Designing a nanobody against a DUF4406 domain-containing protein

The target, a DUF4406 domain-containing protein from Bacillota: MKKLFISCPMKDKSNAEIIETRNTILERVKLATGEDDLELIDSFFQGAPHDATPLWFLGKSLELLSTADIVAFGPDWDKYRGCKMEHECAKKYGFKILLPEDYYPHCCG

The starting nanobody, numbered sequentially: EVQLVESGGGLVQTGDSLRLSCAASGSDVSNSLMAWFRQAPGKQRELVARVLDEDRIYYADFAKVRFTISRDTAKQTVYLQMSSLRPEDTAVYYCAVAYGSNRYWGQGTQVTVSS

Co-folded model of the target and the binder:
């Protein structure tokens, strides 16, 4: 079972919208790569400190990314610090990367 | 919902050409990611080619030289032109589209290449 890490800005999205967006990306990446047995890496963290910083969350996110077979970036990822840092790590450490132009149409969807 | 119907398969000889068609209905898929897959008996289904738009096309290594994917957005149809066919190309060929948060598949069309 291959694993997918998604790096996508979720600002102003409800939980339901986040789930739908992640599933949309998953199904498109499956089609784009031909990987039918691709599983999303769950990015939910239990036990985060009350005073957890954005950098703490980025560190945990990178731990999850390290287990991926494929790393996909969502629309507008390059406008957000966290996504850009995840991209730099994925690129420098030689992960298989899909960018929005690989699986998103010209119009949103 | 999207419905996909493949056609154009058949029995051909080594070296022949064949064009597969996949007609989509139920929704406008003009700007959706569409792909051709194939599945030979006893093997896993594998990607042949995908098209997002005319400038963003991908082919599997075995297909790069011999196969061409294209689409006619006015007809909601994607094509797979197969040339220099070989016995190892024998498979059921499936059309697929990523639309919304789902993937939709056709029923497939059989391509059989004899020696």
């Amino acid at each position: 079972m291959k694993k997918l890490f998604i790096s996508c800005p979720m600002k102003d999205k409800s939980n339901a919208e986040i789930i739908e967006t992640r599933n949309t990306i998953l199904e498109r990446v499956k089609l784009a790569t031909g990987e039918d047995d691709l599983e999303l890496i769950d990015s939910f963290f239990q036990g985060a400190p009350h005073d957890a910083t954005p950098l703490w969350f980025l560190g945990k996110s990178l731990e999850l990314l390290s287990t991926a077979d494929i790393v996909a970036f969502g629309p507008d990822w390059d406008k957000y610090r966290g996504c850009k840092m995840e991209h730099e790590c994925a690129k420098k450490y030689g992960f298989k990367i899909l960018l929005p132009e690989d699986y998103y149409p010209h119009c949103c969807g | 919902e999207v419905q996909l119907v493949e056609s154009g398969g058949g029995l051909v000889q080594t070296g022949d050409s064949l064009r597969l068609s996949c007609a989509a209905s139920g929704s406008d898929v003009s700007n959706s990611l569409m792909a051709w897959f194939r599945q030979a008996p006893g093997k896993q289904r594998e990607l042949v080619a995908r098209v997002l738009d005319e400038d963003r096309i991908y082919y599997a290594d075995f297909a790069k030289v011999r196969f061409t994917i294209s689409r006619d957005t006015a007809k909601q149809t994607v094509y797979l032109q197969m040339s220099s066919l070989r016995p190892e190309d024998t498979a059921v060929y499936y059309c697929a589209v990523a639309y919304g948060s789902n993937r939709y598949w056709g029923q497939g069309t059989q391509v059989t290449v004899s020696s």

Every structure here is a computed model, and every outcome is a prediction drawn from such models rather than a measurement.

1. The binder's R50, in CDR2, hydrogen-bonds to the target backbone at A32 and D102, while G100, in CDR3, grazes target T24. What do R50T and G100S do together?

Result: Predicted binding is about the same, and the starting design remains the current lead. T50 bonds to the backbone of target L31, and the S100 backbone to target T24. These new bonds may offset those lost.

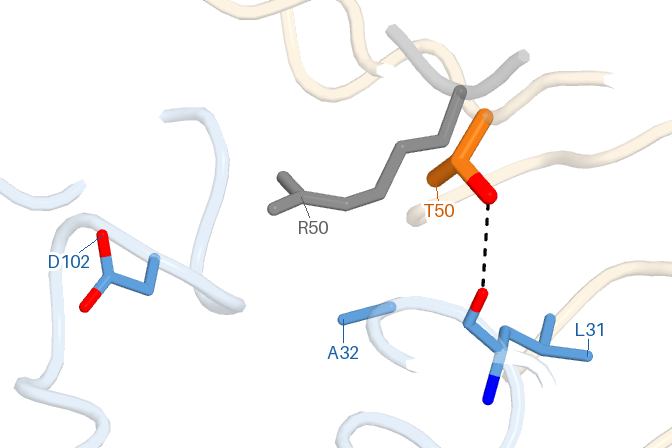
R50T beside target L31, A32 and D102, with the old side chain gray, the new one orange and target residues blue. The close-ups each come from a single predicted structure, whose polar contacts are dashed; the description keeps to bonds found in a majority of the models.

2. In CDR2, R56 lies against target E101 and hydrogen-bonds to the backbone of E101 and Y104. What follows from R56S?

Result: The variant ranks better and becomes the current lead. Serine keeps only the backbone bond to target E101. Fewer contacts do not explain a gain, though a short side chain may cost less to hold still.

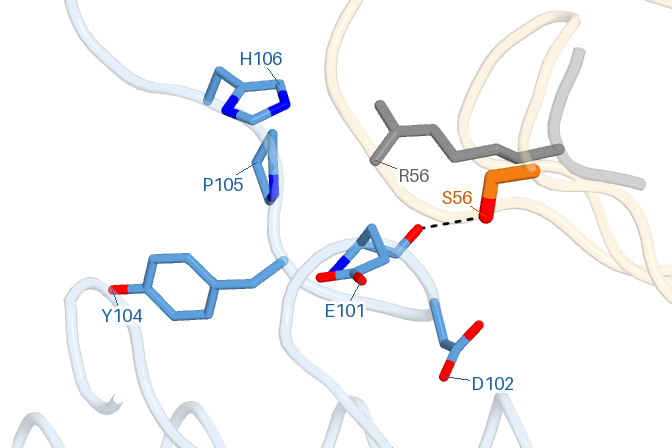
R56S near target E101 and Y104.

3. In CDR3, S101 skims target T24 and E27. Nearby R103 rests on target E27, K30 and L31, forming salt bridges with E27 and D36. How does S101D with R103W fare?

Result: Predicted binding is far weaker, and the binder cannot be placed reliably. Removing a positive charge and adding a negative one near target acids is a plausible cause, but neither swap is isolated.

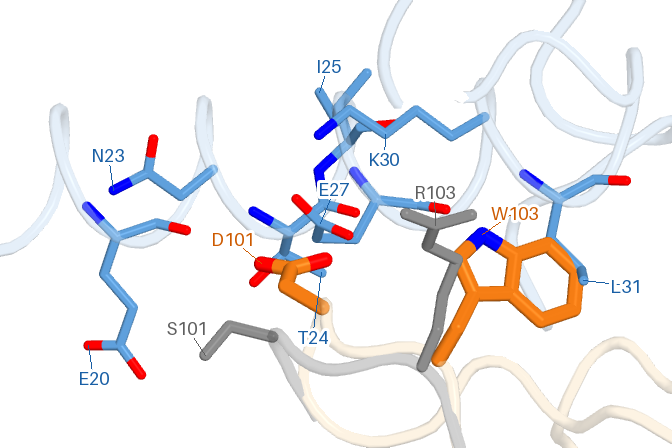
R103W and S101D laid onto the earlier pose, by target T24, E27, K30 and L31.

4. Suppose the binder's R50, with its bonds to the target backbone, and R103, with its salt bridges, both become hydrophobic. What comes of R50M and R103V?

Result: The pair is predicted to be very harmful, leaving no trustworthy bound arrangement. Neither side chain can replace arginine's polar bonds. Since variant 1 tolerates losing R50, suspicion leans toward R103V, although methionine may contribute.

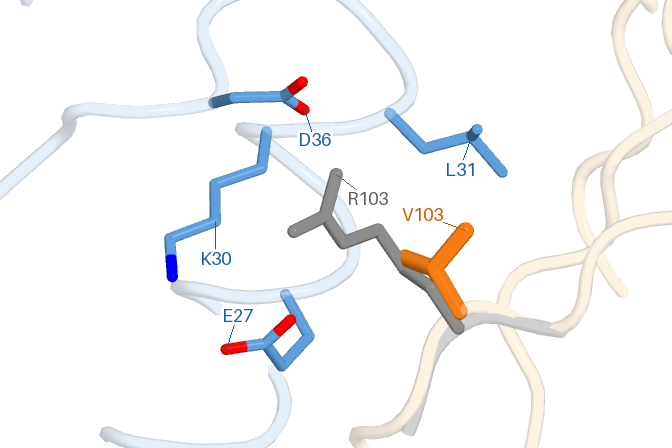
R103V laid onto the earlier pose, by target E27, K30, L31 and D36.

5. S30 in CDR1 has no lasting target contact, S56 bonds to the backbone of target E101, and N102 in CDR3 brushes target E27. What about S30I, S56Y and N102R?

Result: This variant ranks far worse. Y56 lies against target H106 without the E101 bond, and binder R50 loses its bond to target D102. I30 and R102 gain no contacts, so the bulky tyrosine may be unsettling CDR2, though it is not tested alone.

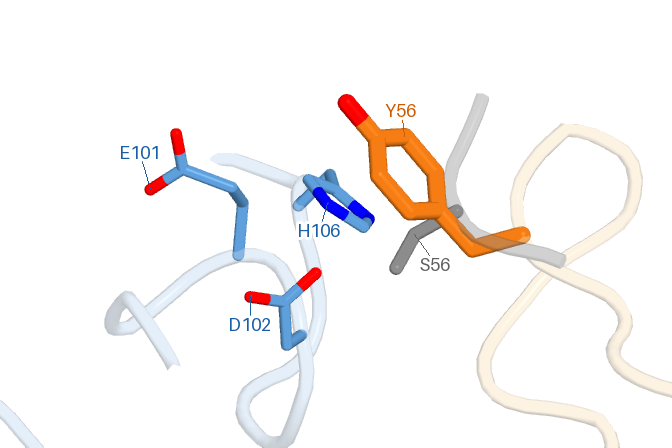
S56Y with target E101, D102 and H106.

6. L33 in CDR1 nestles among target L31, A32 and Y103. How does this hydrophobic patch respond to L33F?

Result: This single swap is predicted to weaken binding greatly, and the model settles on no convincing complex. The patch probably lacks room for a rigid aromatic ring.

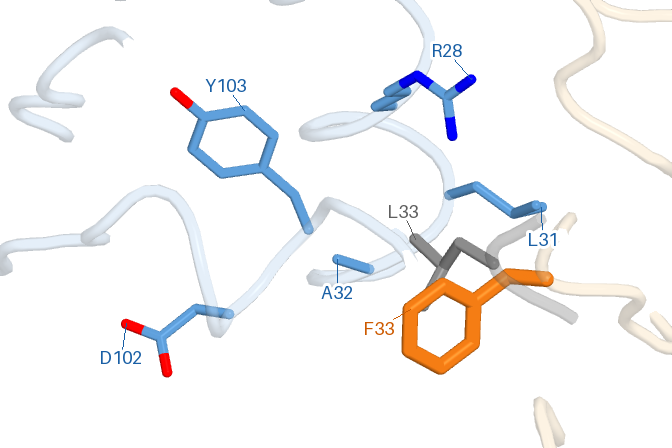
L33F among target L31, A32 and Y103.

7. Also in CDR1, N31 just reaches target P105, and S32 has no consistent partner. What happens with N31G and S32E?

Result: Predicted binding is stronger, and both swaps join the current lead. E32 forms a salt bridge with target R28 and rests on P105. New hydrogen bonds link binder D53, the G100 backbone and S101 to target H106, R28 and T24, respectively. The charge pair is a likely contributor, while glycine may help the loop adjust.

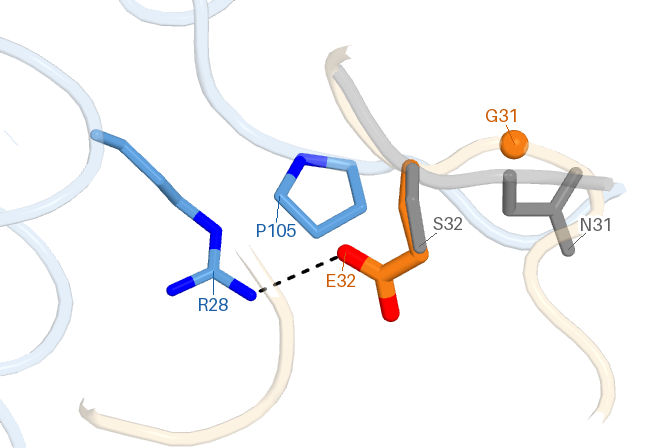
N31G and S32E beside target R28 and P105.

8. The binder's E32 now pairs with target R28, its L33 sits in the hydrophobic patch, and V97 in CDR3 grazes target L31. Where do E32I, L33F and V97L take the design?

Result: It ranks far worse, with no dependable placement on the target. L33F alone does similar damage and could account for this, though isoleucine also removes the charge needed for the salt bridge.

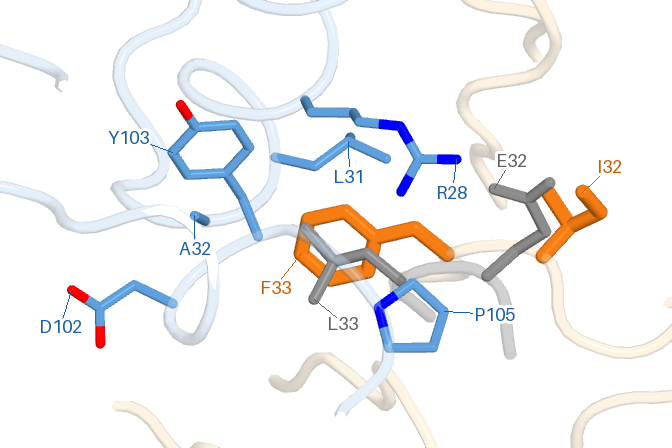
L33F and E32I near target R28, L31, Y103 and P105.

9. Binder S101 hydrogen-bonds to target T24, while binder N102 has only glancing contact with target E27. What is the effect of S101R and N102Y?

Result: The pair is predicted to be harmless, but brings no gain and is not kept. R101 reaches target E20 for a salt bridge, perhaps an even trade for the hydrogen bond. Y102 stays at the fringe.

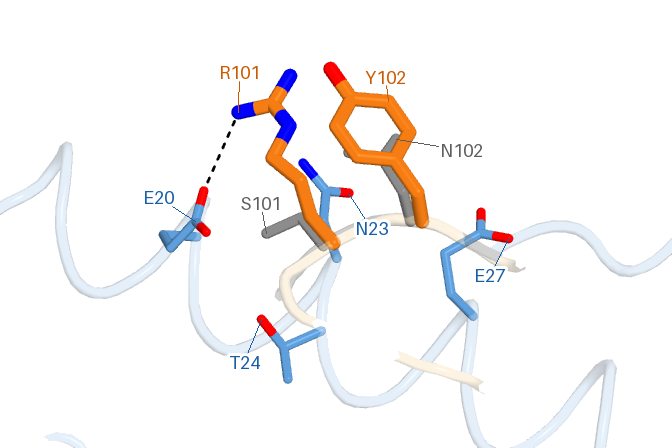
S101R and N102Y with target E20, T24 and E27.

10. Consider again the binder's backbone-gripping R50, peripheral N102 and salt-bridging R103. What do R50K, N102Y and R103I produce?

Result: Predicted binding is much weaker, and the bound position is uncertain. N102Y is tolerated in variant 9, which points toward the arginines. Isoleucine cannot pair with target acids, and lysine keeps the charge but may not reproduce arginine's hydrogen bonds.

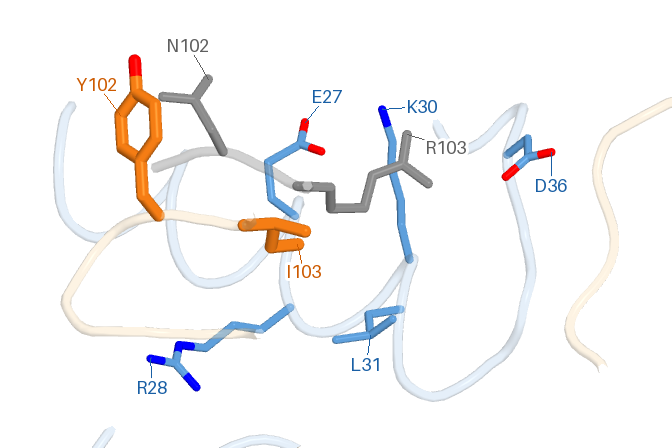
R103I and N102Y near target E27, K30, L31 and D36.

11. Binder R103 bridges target E27 and D36, yet also sits close to the like charge of target K30. What does R103P do alone?

Result: The swap is predicted to weaken binding. Proline still touches target E27, but both salt bridges and the packing against K30 and L31 disappear. Despite new contacts elsewhere, arginine's attractions appear to be worth more than relief from the repulsion.

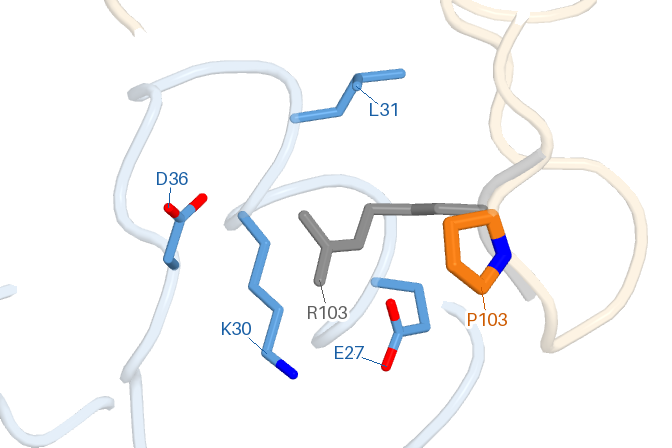
R103P beside target E27, K30, L31 and D36.

12. In CDR2, D53 hydrogen-bonds to target H106 and D55 has no regular partner, while in CDR3, S101 bonds to target T24. How do D53T, D55E and S101T compare?

Result: Together they are predicted to be helpful, and all three enter the current lead. T53 only brushes target H106, E55 remains unengaged, and T101 leans on target N23. With hydrogen bonds lost, the contacts do not explain the gain.

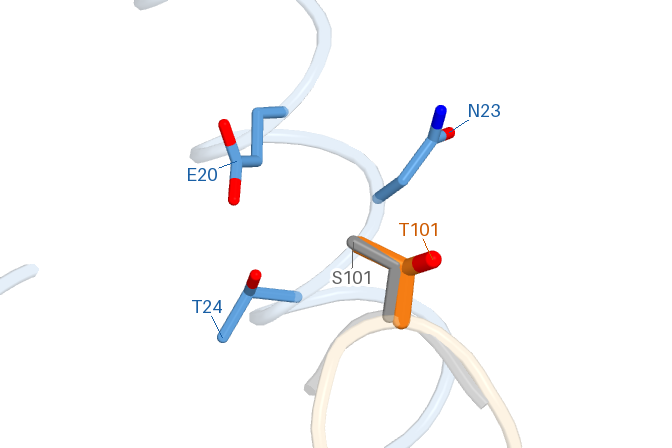
S101T near target E20, N23 and T24.

13. Binder L33 now contacts target R28, L31, A32 and Y103, and binder T101 meets target N23. What should we expect of L33P with T101S?

Result: The variant ranks far worse and yields no credible complex. Serine at 101 is present in earlier leads, so proline is the likelier cause, perhaps by shrinking the hydrophobic contact and distorting the backbone.

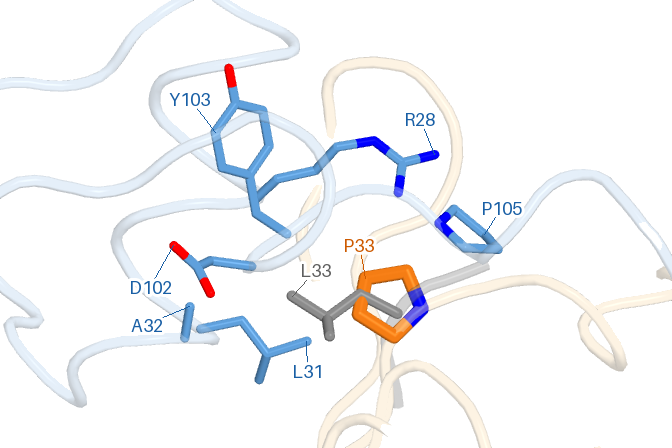
L33P among target R28, L31, A32 and Y103.

14. With binder L33 in that same patch, and Y99 in CDR3 skimming target R28, what do L33I and Y99F bring?

Result: Predicted binding is essentially unchanged, and the current lead stays. I33 touches the same target residues as leucine, and F99 remains marginal. The patch seems to accept another aliphatic side chain of equal size.

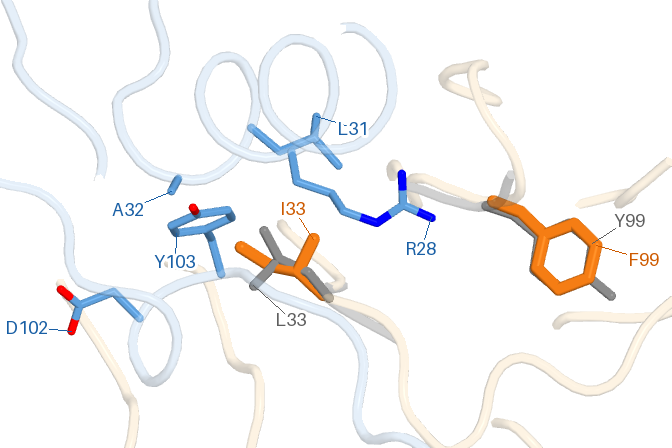
L33I and Y99F with target R28, L31, A32 and Y103.

15. L52 in CDR2 lies against target E101, Y103, Y104 and H106. How does L52H affect things?

Result: It ranks worse. Histidine hydrogen-bonds to the target backbone at E101 and Y104, but its packing shifts to D102 and Y103, and binder L33 loses touch with target R28. The new bonds may not repay the cost of burying a polar ring.

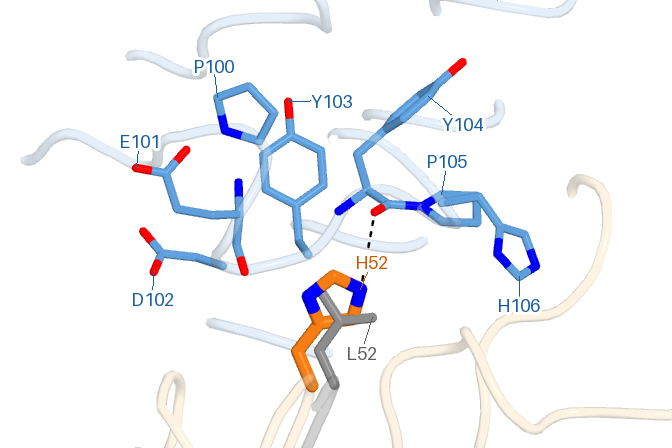
L52H beside target E101, D102, Y103 and Y104.

16. The binder's L33, A35 (also CDR1) and R103 all touch target L31. What if each becomes aromatic, through L33F, A35Y and R103Y?

Result: The combination is predicted to be very harmful, and no reliable binding geometry emerges. Crowding around target L31 and loss of the salt bridges are plausible reasons. Because L33F is so damaging alone, the effect of A35Y cannot be read.

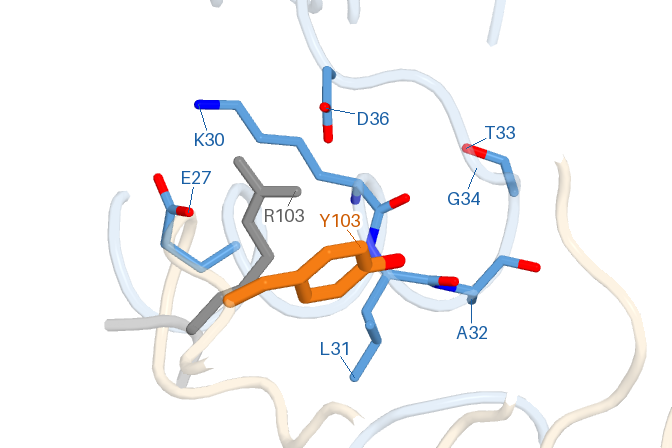
R103Y laid onto the earlier pose, by target E27, K30, L31 and D36.

The best design overall is variant 12, which carries N31G, S32E, D53T, D55E, R56S and S101T. Its predicted binding is far stronger than that of the starting nanobody, and its interface is modelled with confidence.

Its sequence: EVQLVESGGGLVQTGDSLRLSCAASGSDVSGELMAWFRQAPGKQRELVARVLTEESIYYADFAKVRFTISRDTAKQTVYLQMSSLRPEDTAVYYCAVAYGTNRYWGQGTQVTVSS

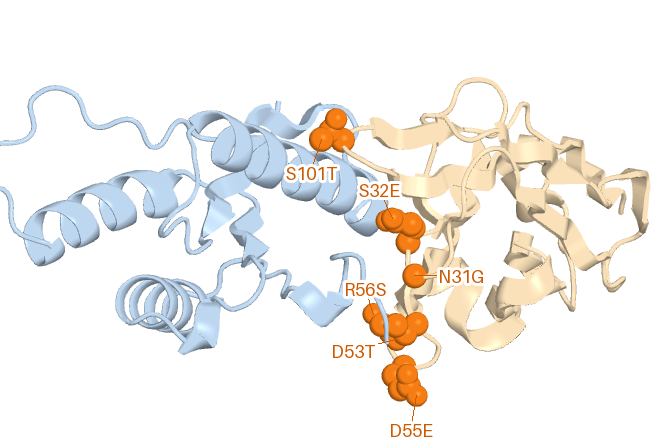
The whole final complex, with the target pale blue, the binder pale orange and side chains that differ from the start as orange spheres.

What, then, does this target want from a binder? The predictions favor hydrophobic packing around target L31, A32 and Y103. Binder position 33 suits leucine or isoleucine, and position 52 prefers leucine to histidine. Binder A35, F37 and L47 extend the packing over target L31, T33 and G34.

Around this core, the predictions favor complementary charges: binder R103 facing target E27 and D36, and binder E32, introduced alongside G31, facing target R28, which also bonds to the CDR3 backbone. Binder R50 and a small serine at 56 hydrogen-bond to the target backbone, though threonine at 50 is tolerated in company with G100S. Binder position 101 is more permissive, with serine, threonine and arginine all appearing in well-ranked variants.

The clearest things to avoid in the binder are phenylalanine at 33, histidine at 52 and the loss of R103. Proline at 33 and tyrosine at 56 are also suspect, although that evidence comes only from combined swaps.